The target was a putative phage associated protein from Brachyspira: MKYIAKEKTKRQKMLAKIHIGKKYLGLNEYDYRIFLKAATGKESTKYMSIDELKEVLNSMNSAGFNTSVHTHKSKYFYVSAYDTRYLSEKQVKYIKGLWWQNAKNPNEETLRAFIKRITAKNSLSECGQKEANILITALQEIKK

The starting antibody Fv, with its heavy chain (HC) and light chain (LC) each numbered sequentially, was: VH: EVQLQQSGAELVRPGALVKLSCKASGFSVTNGEIHWVKQRPEQGLELIGWIAPFDDVTIYDPKFQDKASITADTSSNTAYLQLSSLTSEDTAVYYCARIYGAYFDYWGQGTTLTVSS VL: DIKMTQSPSSMSASLGESVTITCKASRDIGNLLSWYQQKPWKSPKTLIYYANRLADGVPSRFSGSGSGQDYSLTISSLESDDTATYYCLQLGDSISTFGSGTKLELK

All structures and outcomes were computed rather than measured, with each effect judged by comparing predicted complexes.

The first trial made the replacement HC D56L in CDR-H2, where the aspartate lay against target Lys46. Predicted binding was far weaker than that of the starting design, which remained the current lead. The variant could not be placed reliably on the target, but a leucine would plausibly forfeit an attraction to the lysine's positive charge.

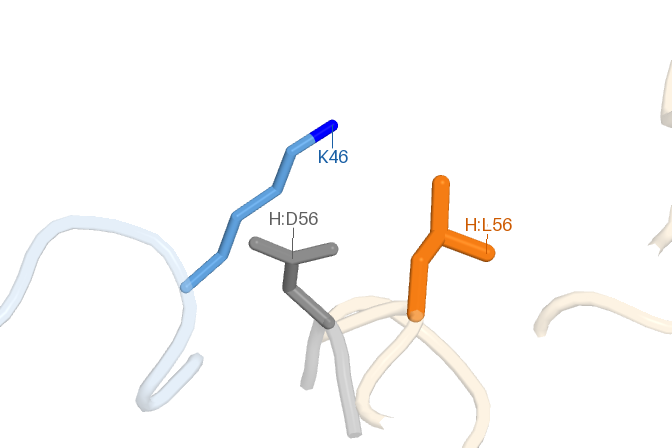
HC D56L is overlaid on the earlier pose near target Lys46, with the old side chain gray, the new one orange and target residues blue. Here and below, any dashes link polar atoms that lie close in one sampled model; the description keeps to bonds found in a majority of the models.

Trial 2, HC D56T, put a small polar residue in place of the same aspartate beside target Lys46. This variant was predicted to underperform the current lead. Its pose was again uncertain, though the two results together suggested that polarity could not fully substitute for the carboxylate.

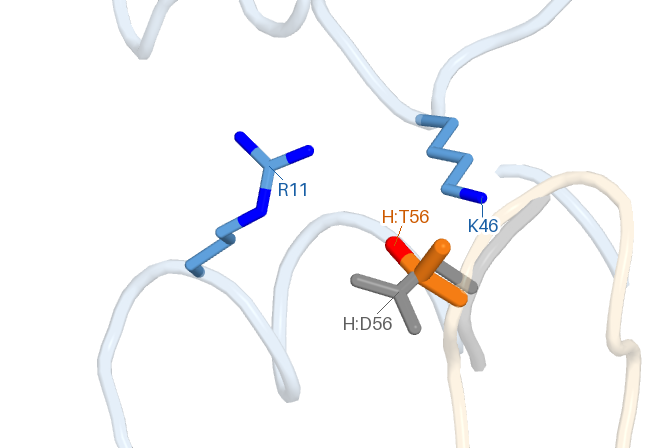
HC D56T is overlaid on the earlier pose, with target Arg11 and Lys46.

Trial 3 combined HC N31D in CDR-H1 with LC G30A in CDR-L1. The asparagine had grazed target Glu29, and the glycine target Tyr24. The modelled binder roughly matched the current lead and was not adopted. In a shifted pose, LC Ala30 rested against target Tyr24 while HC Asp31 found no stable partner, so the effects may have been small or offsetting.

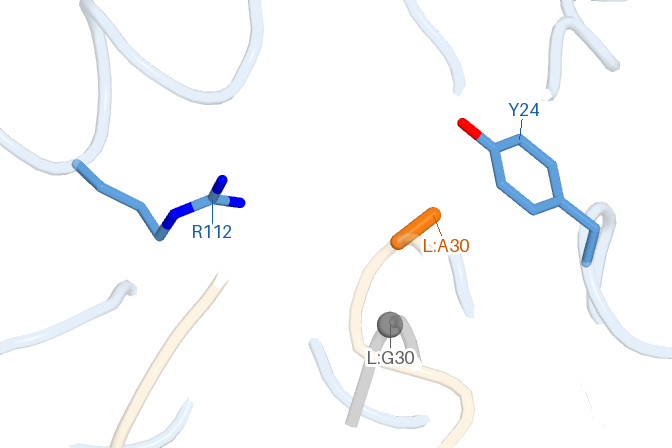
LC G30A is shown with target Tyr24 and Arg112.

Trial 4 introduced HC N31D/F54H. Beyond the asparagine's marginal contact with target Glu29, the CDR-H2 phenylalanine had packed against target Arg33 and Ser44, with a backbone hydrogen bond to the latter. Predicted binding improved, and the variant became the current lead. The pose shifted, and HC Asp31 formed a salt bridge with target Arg33 as HC Asp55 lost its own. HC His54 kept the phenylalanine's contacts and added hydrogen bonds to target Arg33 and the Glu43 backbone. New hydrogen bonds also joined the HC Thr30 backbone to target Arg33 and HC Asp55 to target Ser44, while HC Tyr100 met target Glu29. The richer polar network probably helped, although neither replacement could be credited alone.

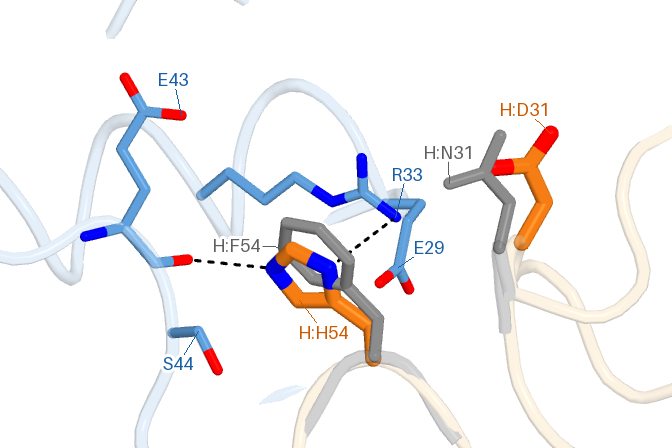
HC N31D/F54H is shown with target Glu29, Arg33, Glu43 and Ser44, the old binder overlaid on the new pose.

Trial 5, LC G30I, replaced the glycine that skimmed target Tyr24. The predicted interface was better than that of the current lead, and the replacement was kept. The isoleucine packed against target Tyr24 and Val69, suggesting that it covered a hydrophobic patch that glycine left open. LC Tyr50 also gained a hydrogen bond to the target Gly26 backbone, and LC Leu91 settled against target Lys23.

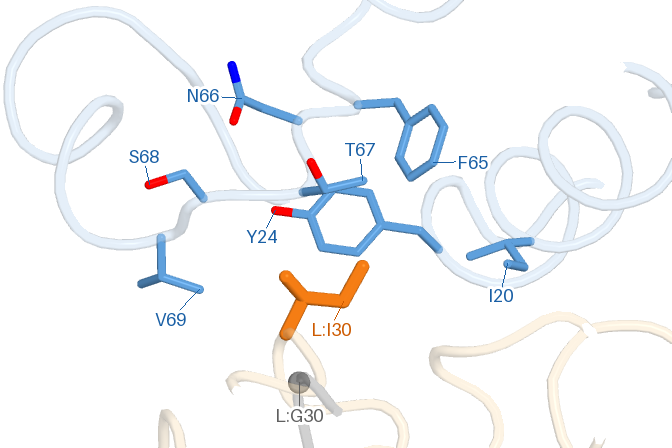
LC G30I is shown with target Ile20, Tyr24 and the stretch from Phe65 to Val69.

Trial 6 made LC D93V in CDR-L3, where the aspartate only brushed target Ile20. The variant was predicted to bind far less well than the current lead. Valine did pack against Ile20, but the pose shifted, so this local hydrophobic contact may have come at the expense of the wider fit.

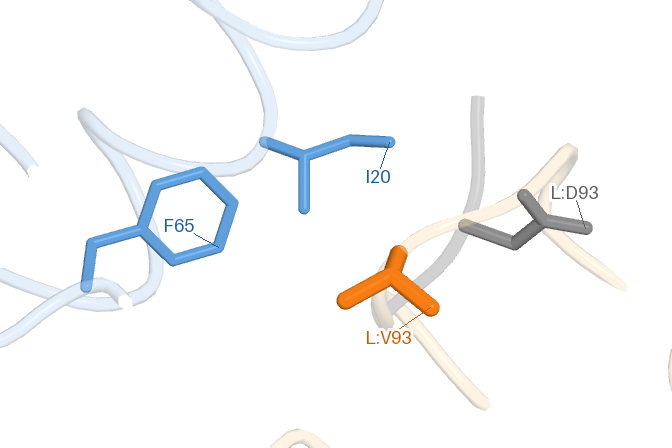
LC D93V is shown with target Ile20 and Phe65, the old binder overlaid on the new pose.

Trial 7 paired HC D56T with LC D28L. The HC aspartate had lain against target Lys46, and the CDR-L1 aspartate had just reached target Val69 and His70. The binder with both replacements underperformed the current lead in the prediction. HC Thr56 scarcely met Lys46, and LC Leu28 made only glancing contact with Val69. The loss agreed with trial 2, though the LC replacement may also have contributed.

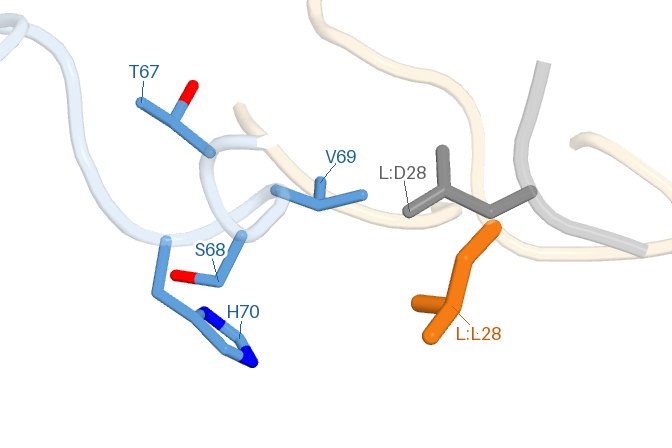
LC D28L is shown with target Thr67, Ser68, Val69 and His70.

Trial 8 introduced HC I59F/I99L. In CDR-H2, Ile59 had lightly touched target Gln12 and Ala16, while Ile99 in CDR-H3 had packed against target Lys23. Computed binding improved, and both replacements were carried forward. HC Phe59 spread across target Lys8, Gln12, Leu15 and Ala16, and HC Leu99 kept the Lys23 contact. LC Ser94 also reached target Ala16, while HC Gly32 lost its backbone hydrogen bond to target Glu29. The ring's broader coverage of the helix was the likeliest explanation, but it was not tested alone.

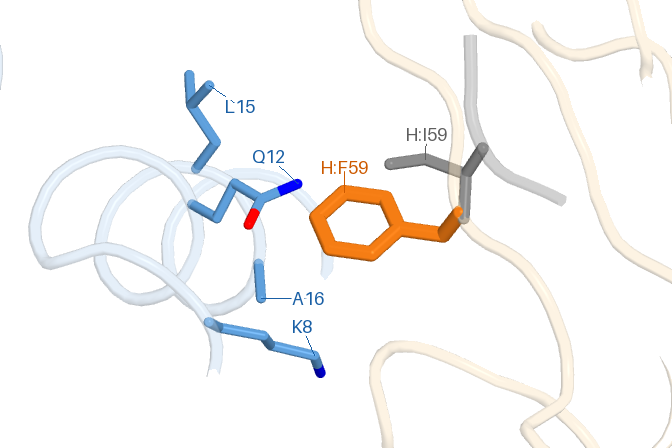
HC I59F is shown with target Lys8, Gln12, Leu15 and Ala16.

Trial 9 combined HC V57T/F59Y with LC L91W. HC Val57 had rested on target Leu15, next to the patch covered by HC Phe59, and LC Leu91 in CDR-L3 on target Lys23. The predicted interface was far poorer than that of the current lead. HC Thr57 hardly reached Leu15, HC Tyr59 retained only target Ala16, and LC Trp91 still contacted Lys23. The added hydroxyls may have disrupted close nonpolar packing, though a cost from the bulky tryptophan could not be excluded.

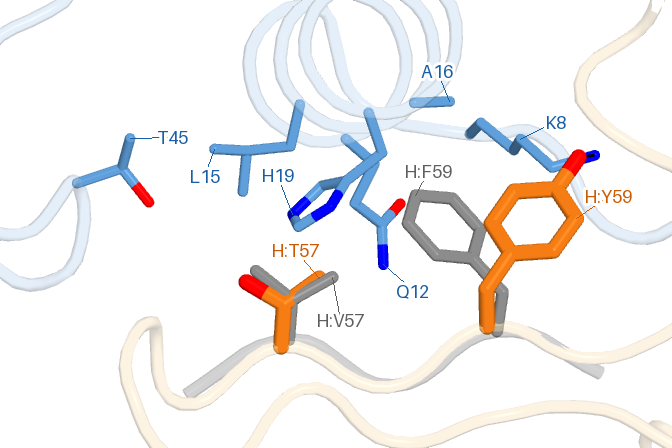
HC V57T/F59Y is shown with target Lys8, Gln12, Leu15, Ala16, His19 and Thr45.

Trial 10 joined HC T30R to LC Y50W/D93N. The HC Thr30 backbone had hydrogen-bonded to target Arg33, LC Tyr50 in CDR-L2 had bonded to the backbone of target Lys23 and Gly26, and LC Asp93 had grazed target Ile20. This variant was expected to bind less well than the current lead. In a shifted pose, HC Arg30 sat close to the like-charged Arg33, and HC Asp55 lost its hydrogen bond to target Ser44. LC Trp50 lay against Gly26 without the tyrosine's bonds, while LC Asn93 stayed marginal. Charge repulsion and lost hydrogen bonds were both plausible causes.

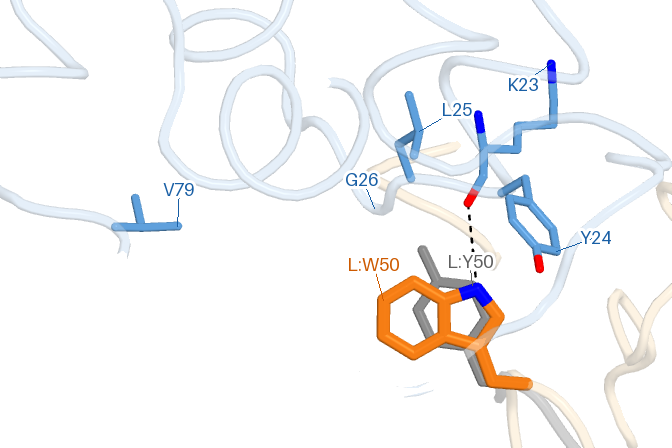
LC Y50W is shown with target Lys23, Tyr24, Leu25, Gly26 and Val79.

Trial 11 combined HC P53V with LC Y50K/S96G. Neither the CDR-H2 proline nor the CDR-L3 serine had held a steady contact, whereas the tyrosine had bonded to the backbone of target Lys23 and Gly26. The binder was predicted to outbind the current lead and took its place. LC Lys50 hydrogen-bonded to the target Tyr24 backbone, while HC Val53 and LC Gly96 made no lasting contact. HC Gly32 regained its bond to target Glu29, and LC Ser94 left target Ala16. Lysine may have suited the exposed carbonyls at the end of the helix, but the other replacements could have acted through loop shape.

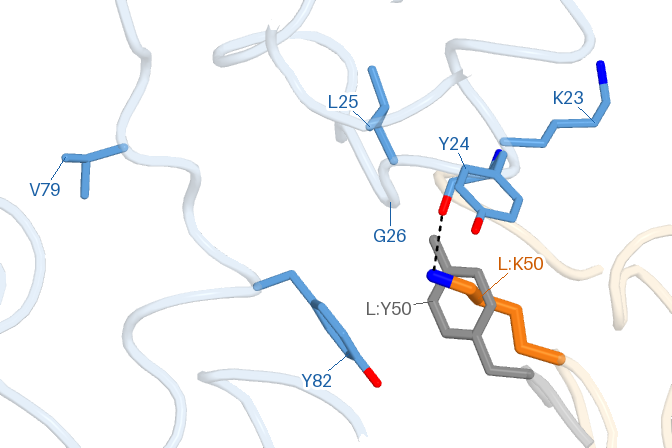
LC Y50K is shown with target Lys23 to Gly26, Val79 and Tyr82.

Trial 12 made LC G92R/D93Q, at two CDR-L3 positions on the fringe of target Ile20. Predicted binding worsened relative to the current lead. Neither longer side chain engaged Ile20 more closely. The HC Thr58 backbone gained a hydrogen bond to target Gln12, but HC Phe59, Pro62 and Lys63 lost contact with target Lys8, Ala5 and Tyr3, respectively. The local contacts did not explain the result, which may have reflected these distant losses.

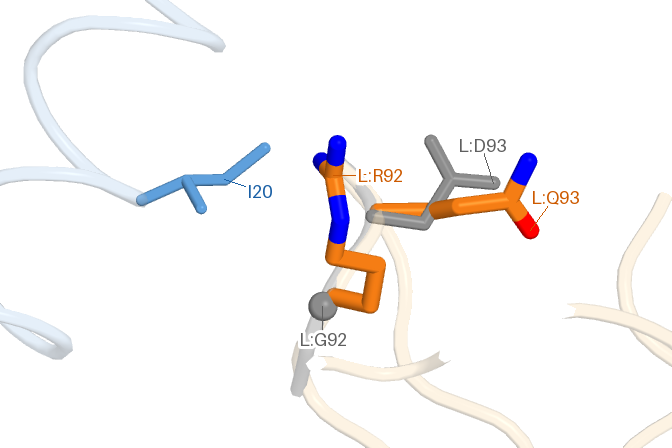
LC G92R/D93Q is shown with target Ile20, the old binder overlaid on the new pose.

Trial 13 introduced HC W50I/L99I. The CDR-H2 tryptophan had packed against target His19, and the leucine against target Lys23. The modelled interface was far worse than that of the current lead. HC Ile99 kept its partner, but HC Ile50 had none. HC Val57 and Phe59 now touched His19 and HC Thr58 bonded to target Gln12, while contacts with target Lys8 and Ala5 were lost. Since earlier leads had tolerated HC Ile99, removal of the large indole was the more probable cause.

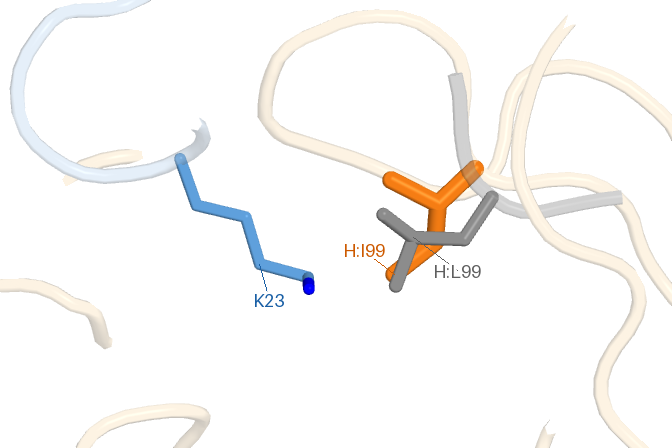
HC L99I is shown with target Lys23.

Trial 14 made HC D31R/D55N. HC Asp31 had formed the salt bridge with target Arg33, and HC Asp55 had hydrogen-bonded to target His19, Tyr32, Ser44 and Thr45. The variant was predicted to fall far short of the current lead. HC Arg31 lay against target Glu29, and HC Asn55 kept only a bond to the Thr45 backbone. HC Glu33 switched its salt bridge from target Lys23 to Lys22, and the backbones of LC Leu91 and Asp93 bonded to Lys23. Removing both carboxylates probably dismantled much of the polar network, although their shares could not be separated.

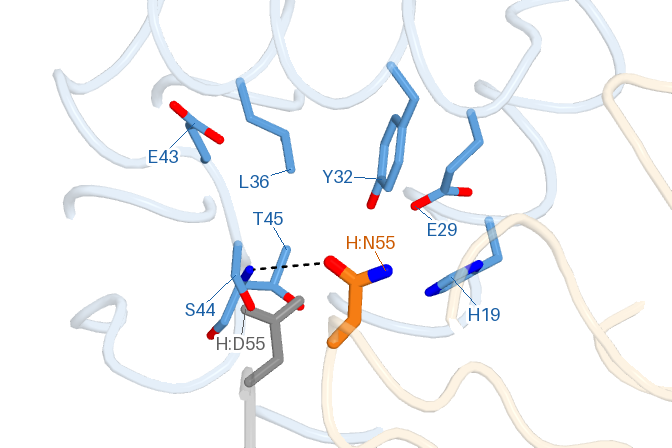
HC D55N is shown with nearby target residues, including His19, Tyr32, Ser44 and Thr45.

The best design was therefore that of trial 11, which carried HC N31D/P53V/F54H/I59F/I99L and LC G30I/Y50K/S96G. It had a confidently modelled interface and was predicted to bind far better than the starting Fv.

Its sequence was: VH: EVQLQQSGAELVRPGALVKLSCKASGFSVTDGEIHWVKQRPEQGLELIGWIAVHDDVTFYDPKFQDKASITADTSSNTAYLQLSSLTSEDTAVYYCARLYGAYFDYWGQGTTLTVSS VL: DIKMTQSPSSMSASLGESVTITCKASRDIINLLSWYQQKPWKSPKTLIYKANRLADGVPSRFSGSGSGQDYSLTISSLESDDTATYYCLQLGDSIGTFGSGTKLELK

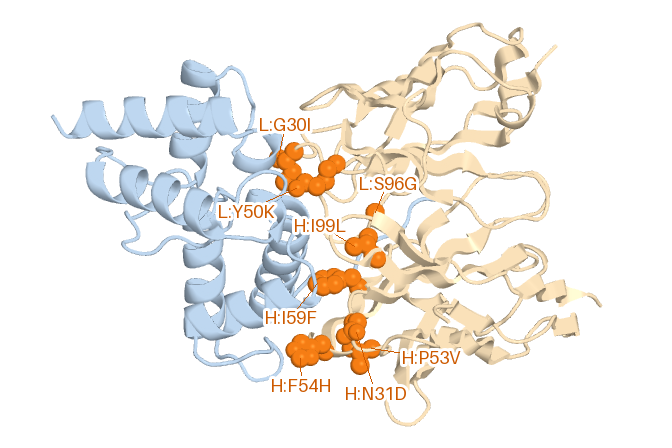
The whole final complex is shown with the target pale blue, the binder pale orange and the side chains that differ from the start as orange spheres.

Overall, the predictions favored an acidic HC surface, with Asp31 facing target Arg33, Glu33 facing target His19 and Lys23, and Asp56 beside target Lys46. HC Asp55 tied together target His19, Tyr32, Ser44 and Thr45, and HC His54 offered a polar ring near target Arg33 and Glu43. They also favored aromatic or aliphatic side chains along the helix spanning target Gln12 to Tyr24, supplied by HC Trp50, Val57, Phe59 and Leu99 and by LC Ile30, Leu32 and Leu91, with a hydrogen-bond donor at LC position 50 for the backbone at its end. Of the retained replacements, only LC G30I was predicted to help on its own. The predictions disfavored neutral replacements at HC Asp56 and valine at LC position 93. With less certainty, because these changes came in combinations, they also argued against arginine near target Arg33, neutralizing HC Asp55, shrinking HC Trp50 and adding hydroxyls at HC positions 57 and 59.